# Editing an antibody Fv against a CdiA tRNA nuclease domain

The surface covered by this antibody was mostly helical and came from two stretches of the target chain, with leucines, isoleucines and a phenylalanine set among glutamines, glutamates and lysines. The target was a tRNA nuclease CdiA C-terminal domain-containing protein from Bacilli, possibly just one domain of it.

Target sequence: MKRTAIELEKLATDPAIGFRITEKTKAEREVGLALEALGEVQDISREPSGKADFIDSEGQKWDVKAYQSYLFKSNQNQIAEMIKSIQKSLSEQENVMIDTRGLSKTDFTTLQHFVLAENLSQLVKFWPLS

Starting Fv: VH: EVQLQQSGAELVKPGASVKLSCTSSGFTYTSYTLQWVKQRPEEGLEWIGRINVGTGEAKYDPKFQGKATITVDTSSNTAYLQLNSLTSEDTALYYCTRRAPIRGGSRSYWGQGTLVTVSA VL: DIQMTQSPASLSASVGETVTITCRASGNVLFLLSWFQQKQGKSPQLLVYSAEYLADGVPSRFSGSGSGTQYSLKINSLQPEDFGTYYCQHTVDDPSTFGGGTKLEIK

Modelled complex:
């Protein structure tokens, strides 16, 4: 799909923070566009209320979550927080895009197993995969 | 309208093999994880293994490694559990099950169970 | 591999009482713990997922709680239809093992 420059700018323009463009909102756009290009979501735009990051052409709302792995021995506590954060979004009728660029391989593998075990692969998407 | 329909009861002799089936209908997605669970008479639930329907990758409890083989035919939406070298300990009800993520909650779907009786 | 120890193995209670069933895991299951009810001659049914969320159609007298290695299912104001066997299951890792079950009998 080809977008105009204005459409691309609007994807980084977050209603929740006064229609500002930040490094965070640009990273969210990158994740959203990448998943769209892979066919995992269709025709995303910024969700107008700002409660979710994106809405797709099927009306599904998406939150982008950019997790960072910690280098501490308590990885299990960190993973529990990530899982609870994902489940909270799902309970609020929002699907999840996970920006994996800050995850350790171990944390990424654990989250993938969670998604598979709970059959969440249509509601929780990872990018990049490697 | 979502259903898991399992194959009928089996009466088999020790040492034989059996292949049980579980056919999915009413699901929108074709890539999901499906589990097999054993329940001996008057006993609890035992997790046998799972299969990712999209990739065909299966994982097993070590207790069932070599005993059980889980496969899937995506063209028919049917998963299979093969049990080898049957003994009286394999007499049980075998369930297939999957979780279905839904907006506003979660559900599990279970087949009706297939009774396997191993009798000399 | 994570082992699930469920207690009590059996429980007898009267209608209107409150009961609590416990599962202990040999390792952290990260809230990925589900509770199932199985009535005589029926397939199991999901009651609670992710430790604390009620599955669709489950009455609010059921509640789940816990974290780490210890989780509980509480049934308030026990009803005759609550008779059956209850199982916990973790899904944090493979194998996704079940607890041994708790048989609940109504006096």

All structures and outcomes here were computed predictions, not laboratory measurements. Numbering runs sequentially along each chain rather than by an antibody scheme. Binder residues are marked heavy or light, and the rest belong to the target.

At the start, heavy Arg99 formed a salt bridge with Glu118, heavy Pro101 lay against Asn119, Leu120 and Leu123, and light Leu32 covered Ile83 and Phe114. Each round edited the best design so far, called the parent.

## Round 1: heavy S31D + heavy T33N + light F31Y

Heavy S31D + heavy T33N + light F31Y was predicted to bind better than the start and became the parent. In CDR-H1, heavy Ser31 had only grazed Ser121, whereas the aspartate made hydrogen bonds to it, including through the backbone. Heavy Asn33 packed against Leu116 instead of bonding to its backbone, and kept a backbone bond to Asn119.

In CDR-L1, light Tyr31 covered Ala80 and Lys84 as the phenylalanine had. Light Tyr53 gained packing on Ser91, while light Glu52 lost its salt bridge to Lys84. The Ser121 bonds may have helped, but no edit was tested alone.

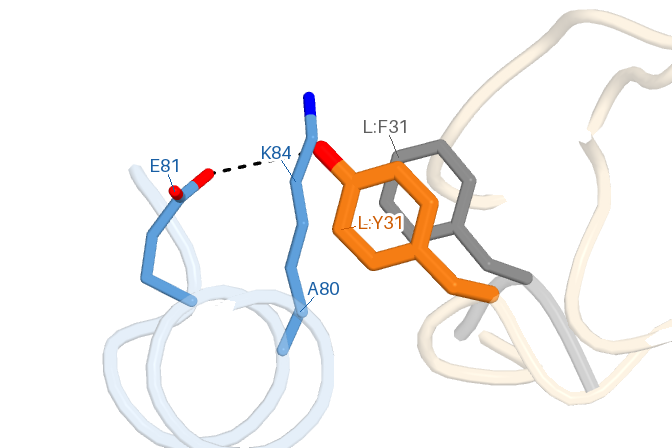
Light F31Y beside Ala80, Glu81 and Lys84, with the old side chain gray, the new one orange and target residues blue. Each close-up shows one of several predicted models, with close polar atoms joined by dashes; the text counts only contacts that most of the models share.

## Round 2: light Y53H

Light Y53H came out behind the parent in the prediction and was dropped. The CDR-L2 tyrosine had rested on Gln87 and Ser91, but histidine only brushed Gln87. The smaller ring probably could not span these residues, a helical turn apart.

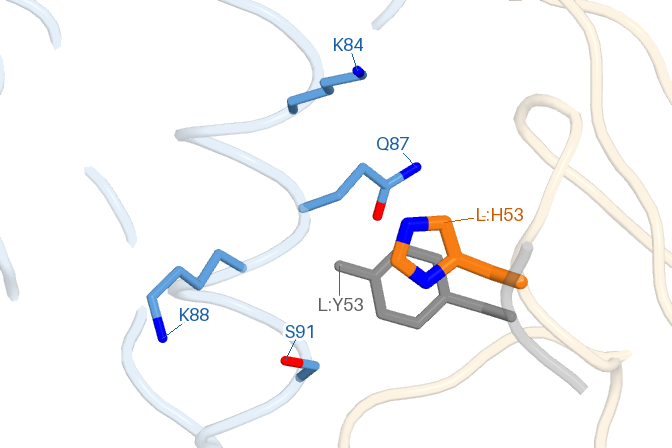
Light Y53H with Lys84, Gln87, Lys88 and Ser91.

## Round 3: heavy R99L + heavy R103S

Heavy R99L + heavy R103S, both in CDR-H3, was computed to be unfavorable, so the parent stood. Heavy Leu99 kept the backbone bond to Asn119 and lay against Glu118, but could not pair with its charge. Heavy position 103 scarcely met Gln93 before or after, making the lost salt bridge the likelier cause.

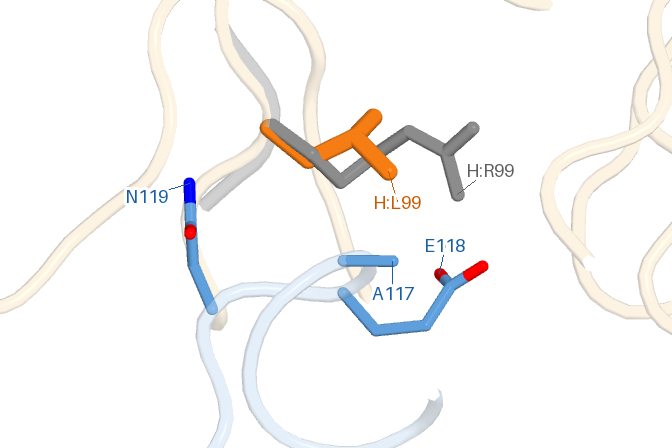
Heavy R99L with Ala117, Glu118 and Asn119.

## Round 4: heavy G104A + light Y31L + light L32P

Heavy G104A + light Y31L + light L32P was predicted to bind far worse and was discarded. The antibody could not be placed reliably, so its new contacts were unknown. In the parent, light Tyr31 and light Leu32 had covered Ala80, Lys84, Ile83 and Phe114, while heavy Gly104 made only glancing contact. Proline restricts the backbone and lacks an amide hydrogen, so it may have distorted CDR-L1, though the other edits could also have contributed.

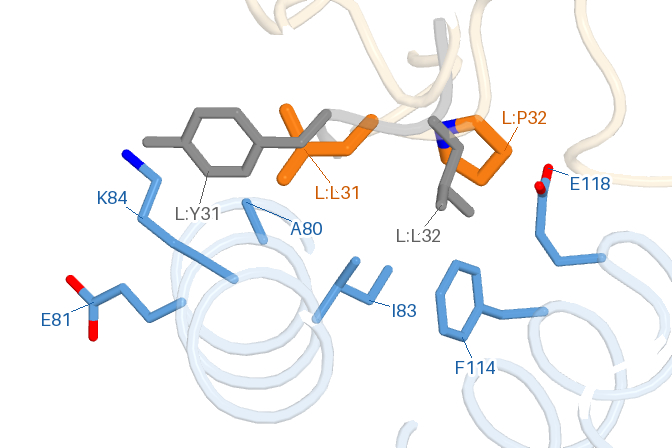
Light Y31L + light L32P with Ala80, Glu81, Ile83, Lys84, Phe114 and Glu118.

## Round 5: heavy R99M + light Y31F + light D94G

Heavy R99M + light Y31F + light D94G was far inferior by the score and was not kept. Again, no trustworthy binding geometry emerged. Light Phe31 had been tolerated at the start, which pointed toward the other edits. Methionine could not replace the arginine's salt bridge to Glu118, and glycine might have loosened CDR-L3, where light Asp94 had skimmed His113.

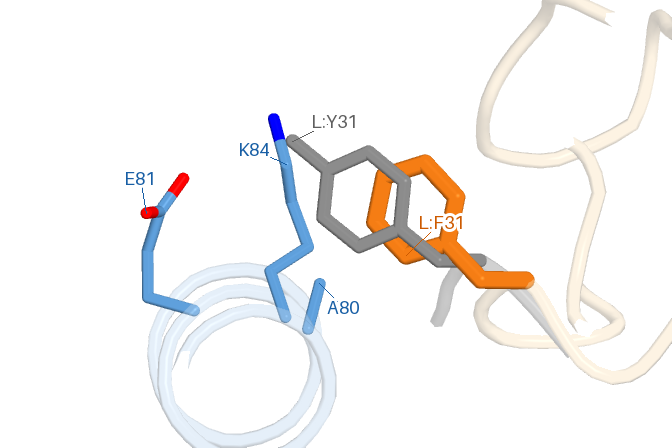
Light Y31F with Ala80, Glu81 and Lys84.

## Round 6: heavy V53T

Heavy V53T was predicted to bind more tightly and was carried forward. Neither side chain at this CDR-H2 position made lasting contact with the target. Elsewhere, light Thr91 gained a backbone bond to His113, while heavy Asp31 lost its backbone bond to Ser121 and heavy Tyr32 its packing on Asn119. These exchanges did not clearly explain the gain.

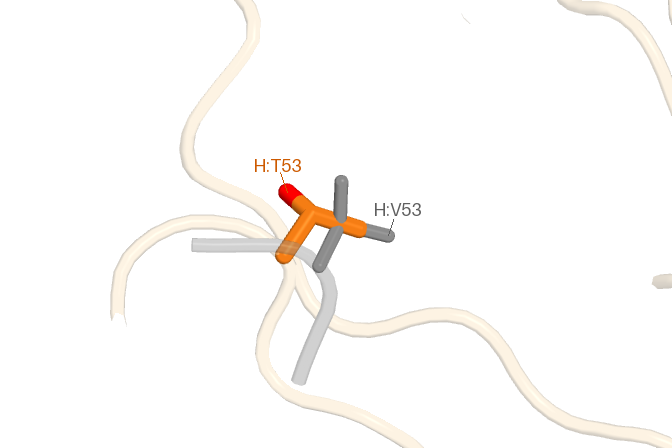
Heavy V53T, with no target residue near enough to draw.

## Round 7: light Y49R

Light Y49R came out far behind in the prediction, leaving the parent unchanged. This framework tyrosine had leaned on Gln87, whereas arginine formed a salt bridge with Glu118 and bonded to its backbone. Meanwhile, heavy Pro101 lost its packing on Leu120 and Leu123, and light Ser50 its packing on Gln87. The new charge pair apparently cost more in nonpolar contact than it returned.

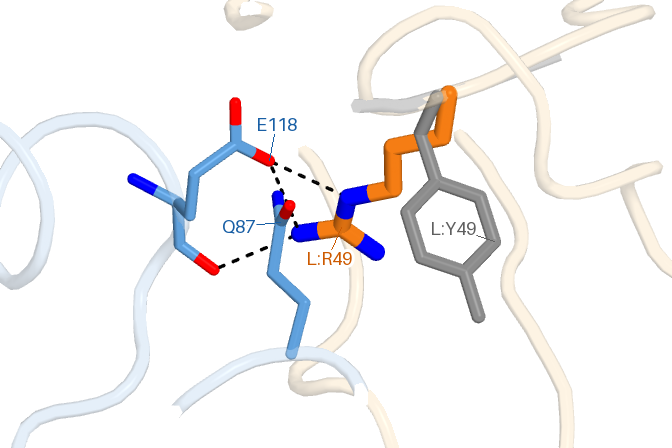
Light Y49R with Gln87 and Glu118.

## Round 8: light Y31D + light D94E

Light Y31D + light D94E was predicted to bind more weakly and was set aside. Light Asp31 made a salt bridge to Lys84 but gave up the ring's packing on Ala80 and Lys84, and light Leu30 also left Ala80. Light Glu94 kept a hydrogen bond to His113 and added packing there, while light Thr91 lost its bond to Glu118. Charged groups pay to shed water, so the salt bridge was plausibly a poor substitute for the ring.

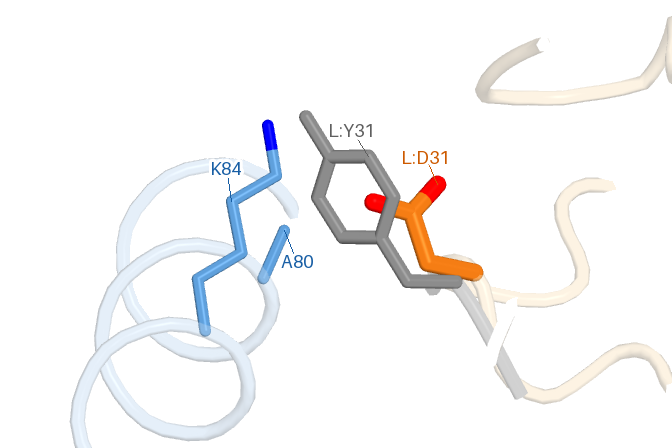
Light Y31D with Ala80 and Lys84.

## Round 9: heavy G54S + heavy S106M

Heavy G54S + heavy S106M was computed to be favorable and became the parent. Heavy position 54 in CDR-H2 had no stable target contact either way. In CDR-H3, heavy Met106 just reached Glu118 and Leu120, where the serine had made no steady contact. Light Tyr31 also gained a hydrogen bond to Glu81. Methionine may have extended the nonpolar cover near Leu120, but the contact was faint and the edits were not separated.

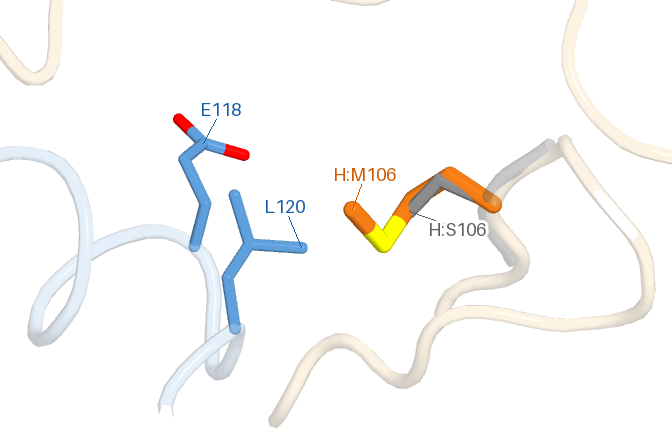
Heavy S106M with Glu118 and Leu120.

## Round 10: light N28Q

Light N28Q came out about level with the parent in the prediction and was not adopted. The longer CDR-L1 side chain settled against Gln76, which asparagine had merely grazed, but this contact seemed to add little.

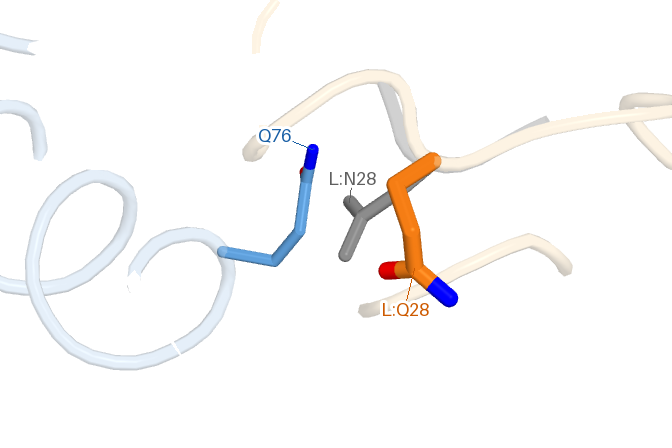
Light N28Q with Gln76.

## Round 11: light N28W + light Y49N + light E52P

Light N28W + light Y49N + light E52P was computed to be strongly unfavorable and was dropped. Light Trp28 covered Gln76 and Asn77, light Asn49 traded faint contact with Gln87 for a bond to Glu118, and light Pro52 lost touch with Lys84. Light Ser50 switched its hydrogen bond from Gln87 to Glu118, and heavy Arg99 stopped packing against Glu118. Rearrangement around CDR-L2 may have outweighed the added contacts.

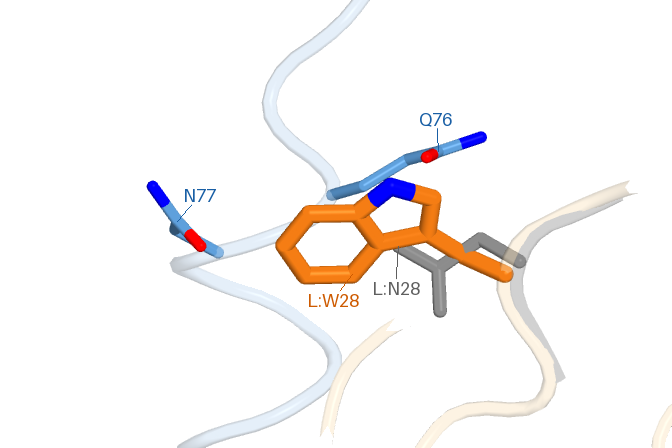
Light N28W with Gln76 and Asn77.

## Round 12: heavy N33T + heavy G104N

Heavy N33T + heavy G104N was inferior by the score, and the parent remained. Heavy Thr33 recovered its bond to the Leu116 backbone while keeping the asparagine's contacts. Heavy Asn104 bonded to Gln93, where glycine had skimmed Leu90, Ser91 and Gln93. The contacts did not explain the loss, though CDR-H3 may have needed a backbone shape that glycine adopts more easily.

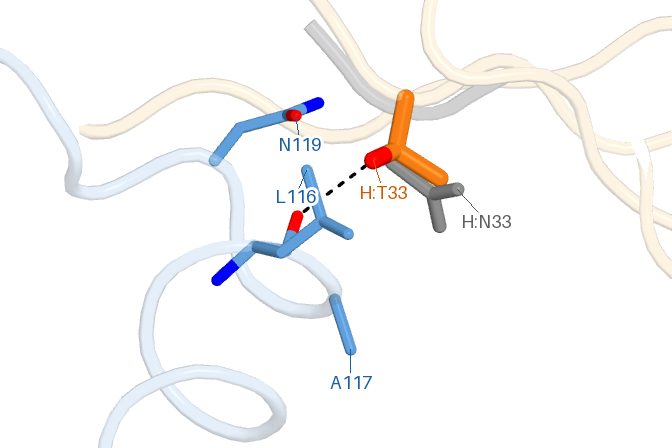
Heavy N33T with Leu116, Ala117 and Asn119.

## Round 13: heavy R103N + light Y49H

Heavy R103N + light Y49H was predicted to bind about as well as the parent, which was retained. Heavy Asn103 brushed Gln93 as arginine had, and light His49 gave up a contact with Gln87 that was by then marginal. The bond from light Tyr31 to Glu81 also disappeared, suggesting that it was dispensable.

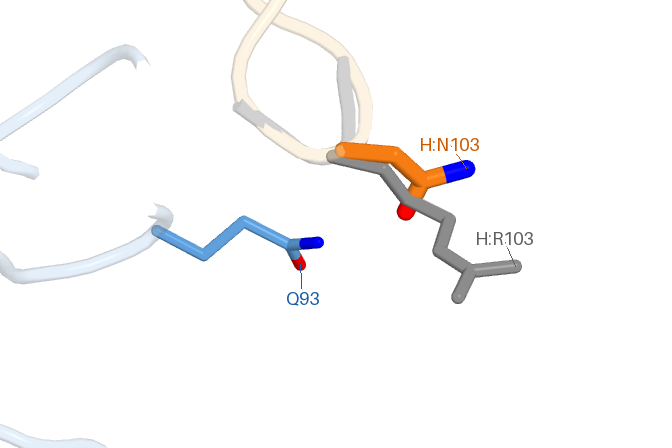
Heavy R103N with Gln93.

## Round 14: heavy G104D + light S50I + light T91V

Heavy G104D + light S50I + light T91V was predicted to bind worse and was not kept. Heavy Asp104 gained a bond to Gln93. Light Ile50 lay against Gln87, Phe114 and Glu118, while light Val91 in CDR-L3 met Ala117 and made a backbone bond to His113. Both light edits removed hydroxyls, and the former bonds to Gln87 and Glu118 vanished. Leaving those polar groups without their partners may have been costly, as may replacing the glycine.

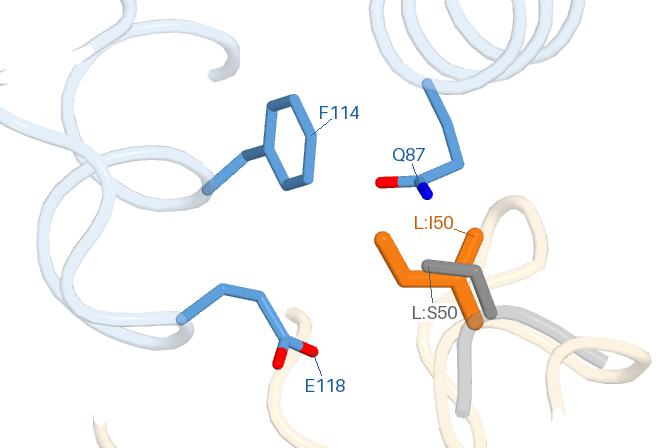
Light S50I with Gln87, Phe114 and Glu118.

## Round 15: heavy R50H + light D93T

Heavy R50H + light D93T was computed to be roughly neutral, so the parent stayed. Before and after, heavy position 50 in CDR-H2 only grazed His113 and Leu116, and light position 93 in CDR-L3 grazed His113. Neither charge appeared to matter much.

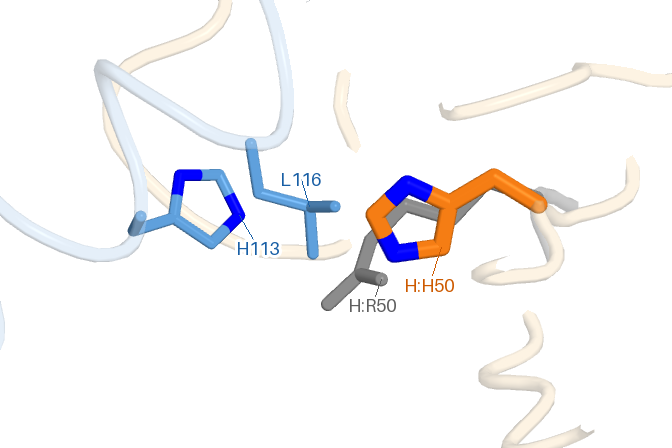
Heavy R50H with His113 and Leu116.

## The resulting design

The best design came from round 9 and was predicted to bind far better than the start, with a confidently modelled interface. It carried heavy S31D + T33N + V53T + G54S + S106M and light F31Y.

Final Fv: VH: EVQLQQSGAELVKPGASVKLSCTSSGFTYTDYNLQWVKQRPEEGLEWIGRINTSTGEAKYDPKFQGKATITVDTSSNTAYLQLNSLTSEDTALYYCTRRAPIRGGMRSYWGQGTLVTVSA VL: DIQMTQSPASLSASVGETVTITCRASGNVLYLLSWFQQKQGKSPQLLVYSAEYLADGVPSRFSGSGSGTQYSLKINSLQPEDFGTYYCQHTVDDPSTFGGGTKLEIK

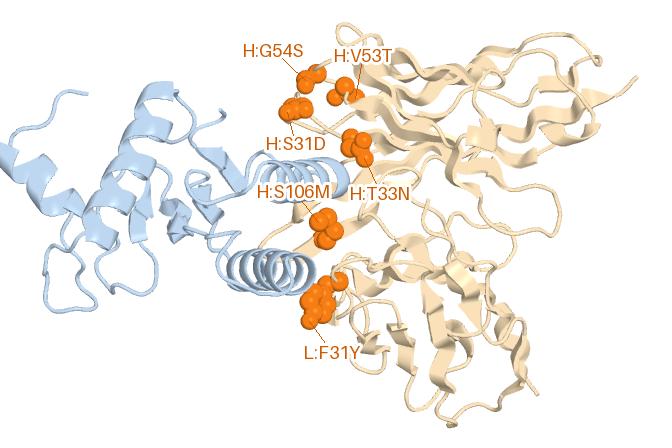
The whole final complex, with the target pale blue, the binder pale orange and side chains that differ from the start as orange spheres.

## What this target wants from a binder

On the heavy chain, the predictions favored arginine at 99 to pair with Glu118 and proline at 101 against Leu120 and Leu123. Heavy Asn33 and heavy Asn52 covered Leu116, and heavy Tyr29 met Gln122. Of the retained edits, only heavy V53T was shown to help on its own.

On the light chain, they favored aromatic rings at 31, over Ala80 and Lys84, and at 53, where tyrosine spanned Gln87 and Ser91. The preferred designs also kept leucines at light 30 and 32 on the nonpolar patch around Ile83, and small hydroxyl side chains at light 50 and 91 for Gln87 and Glu118. Marginal sites, namely heavy 50 and 103 and light 28 and 93, tolerated some substitutions.

The predictions disfavored trading established packing for a new salt bridge, and reaching for Glu118 from light 49. Designs that put proline into the light loops or replaced heavy Arg99 or heavy Gly104 also fell behind, although those edits always came with others.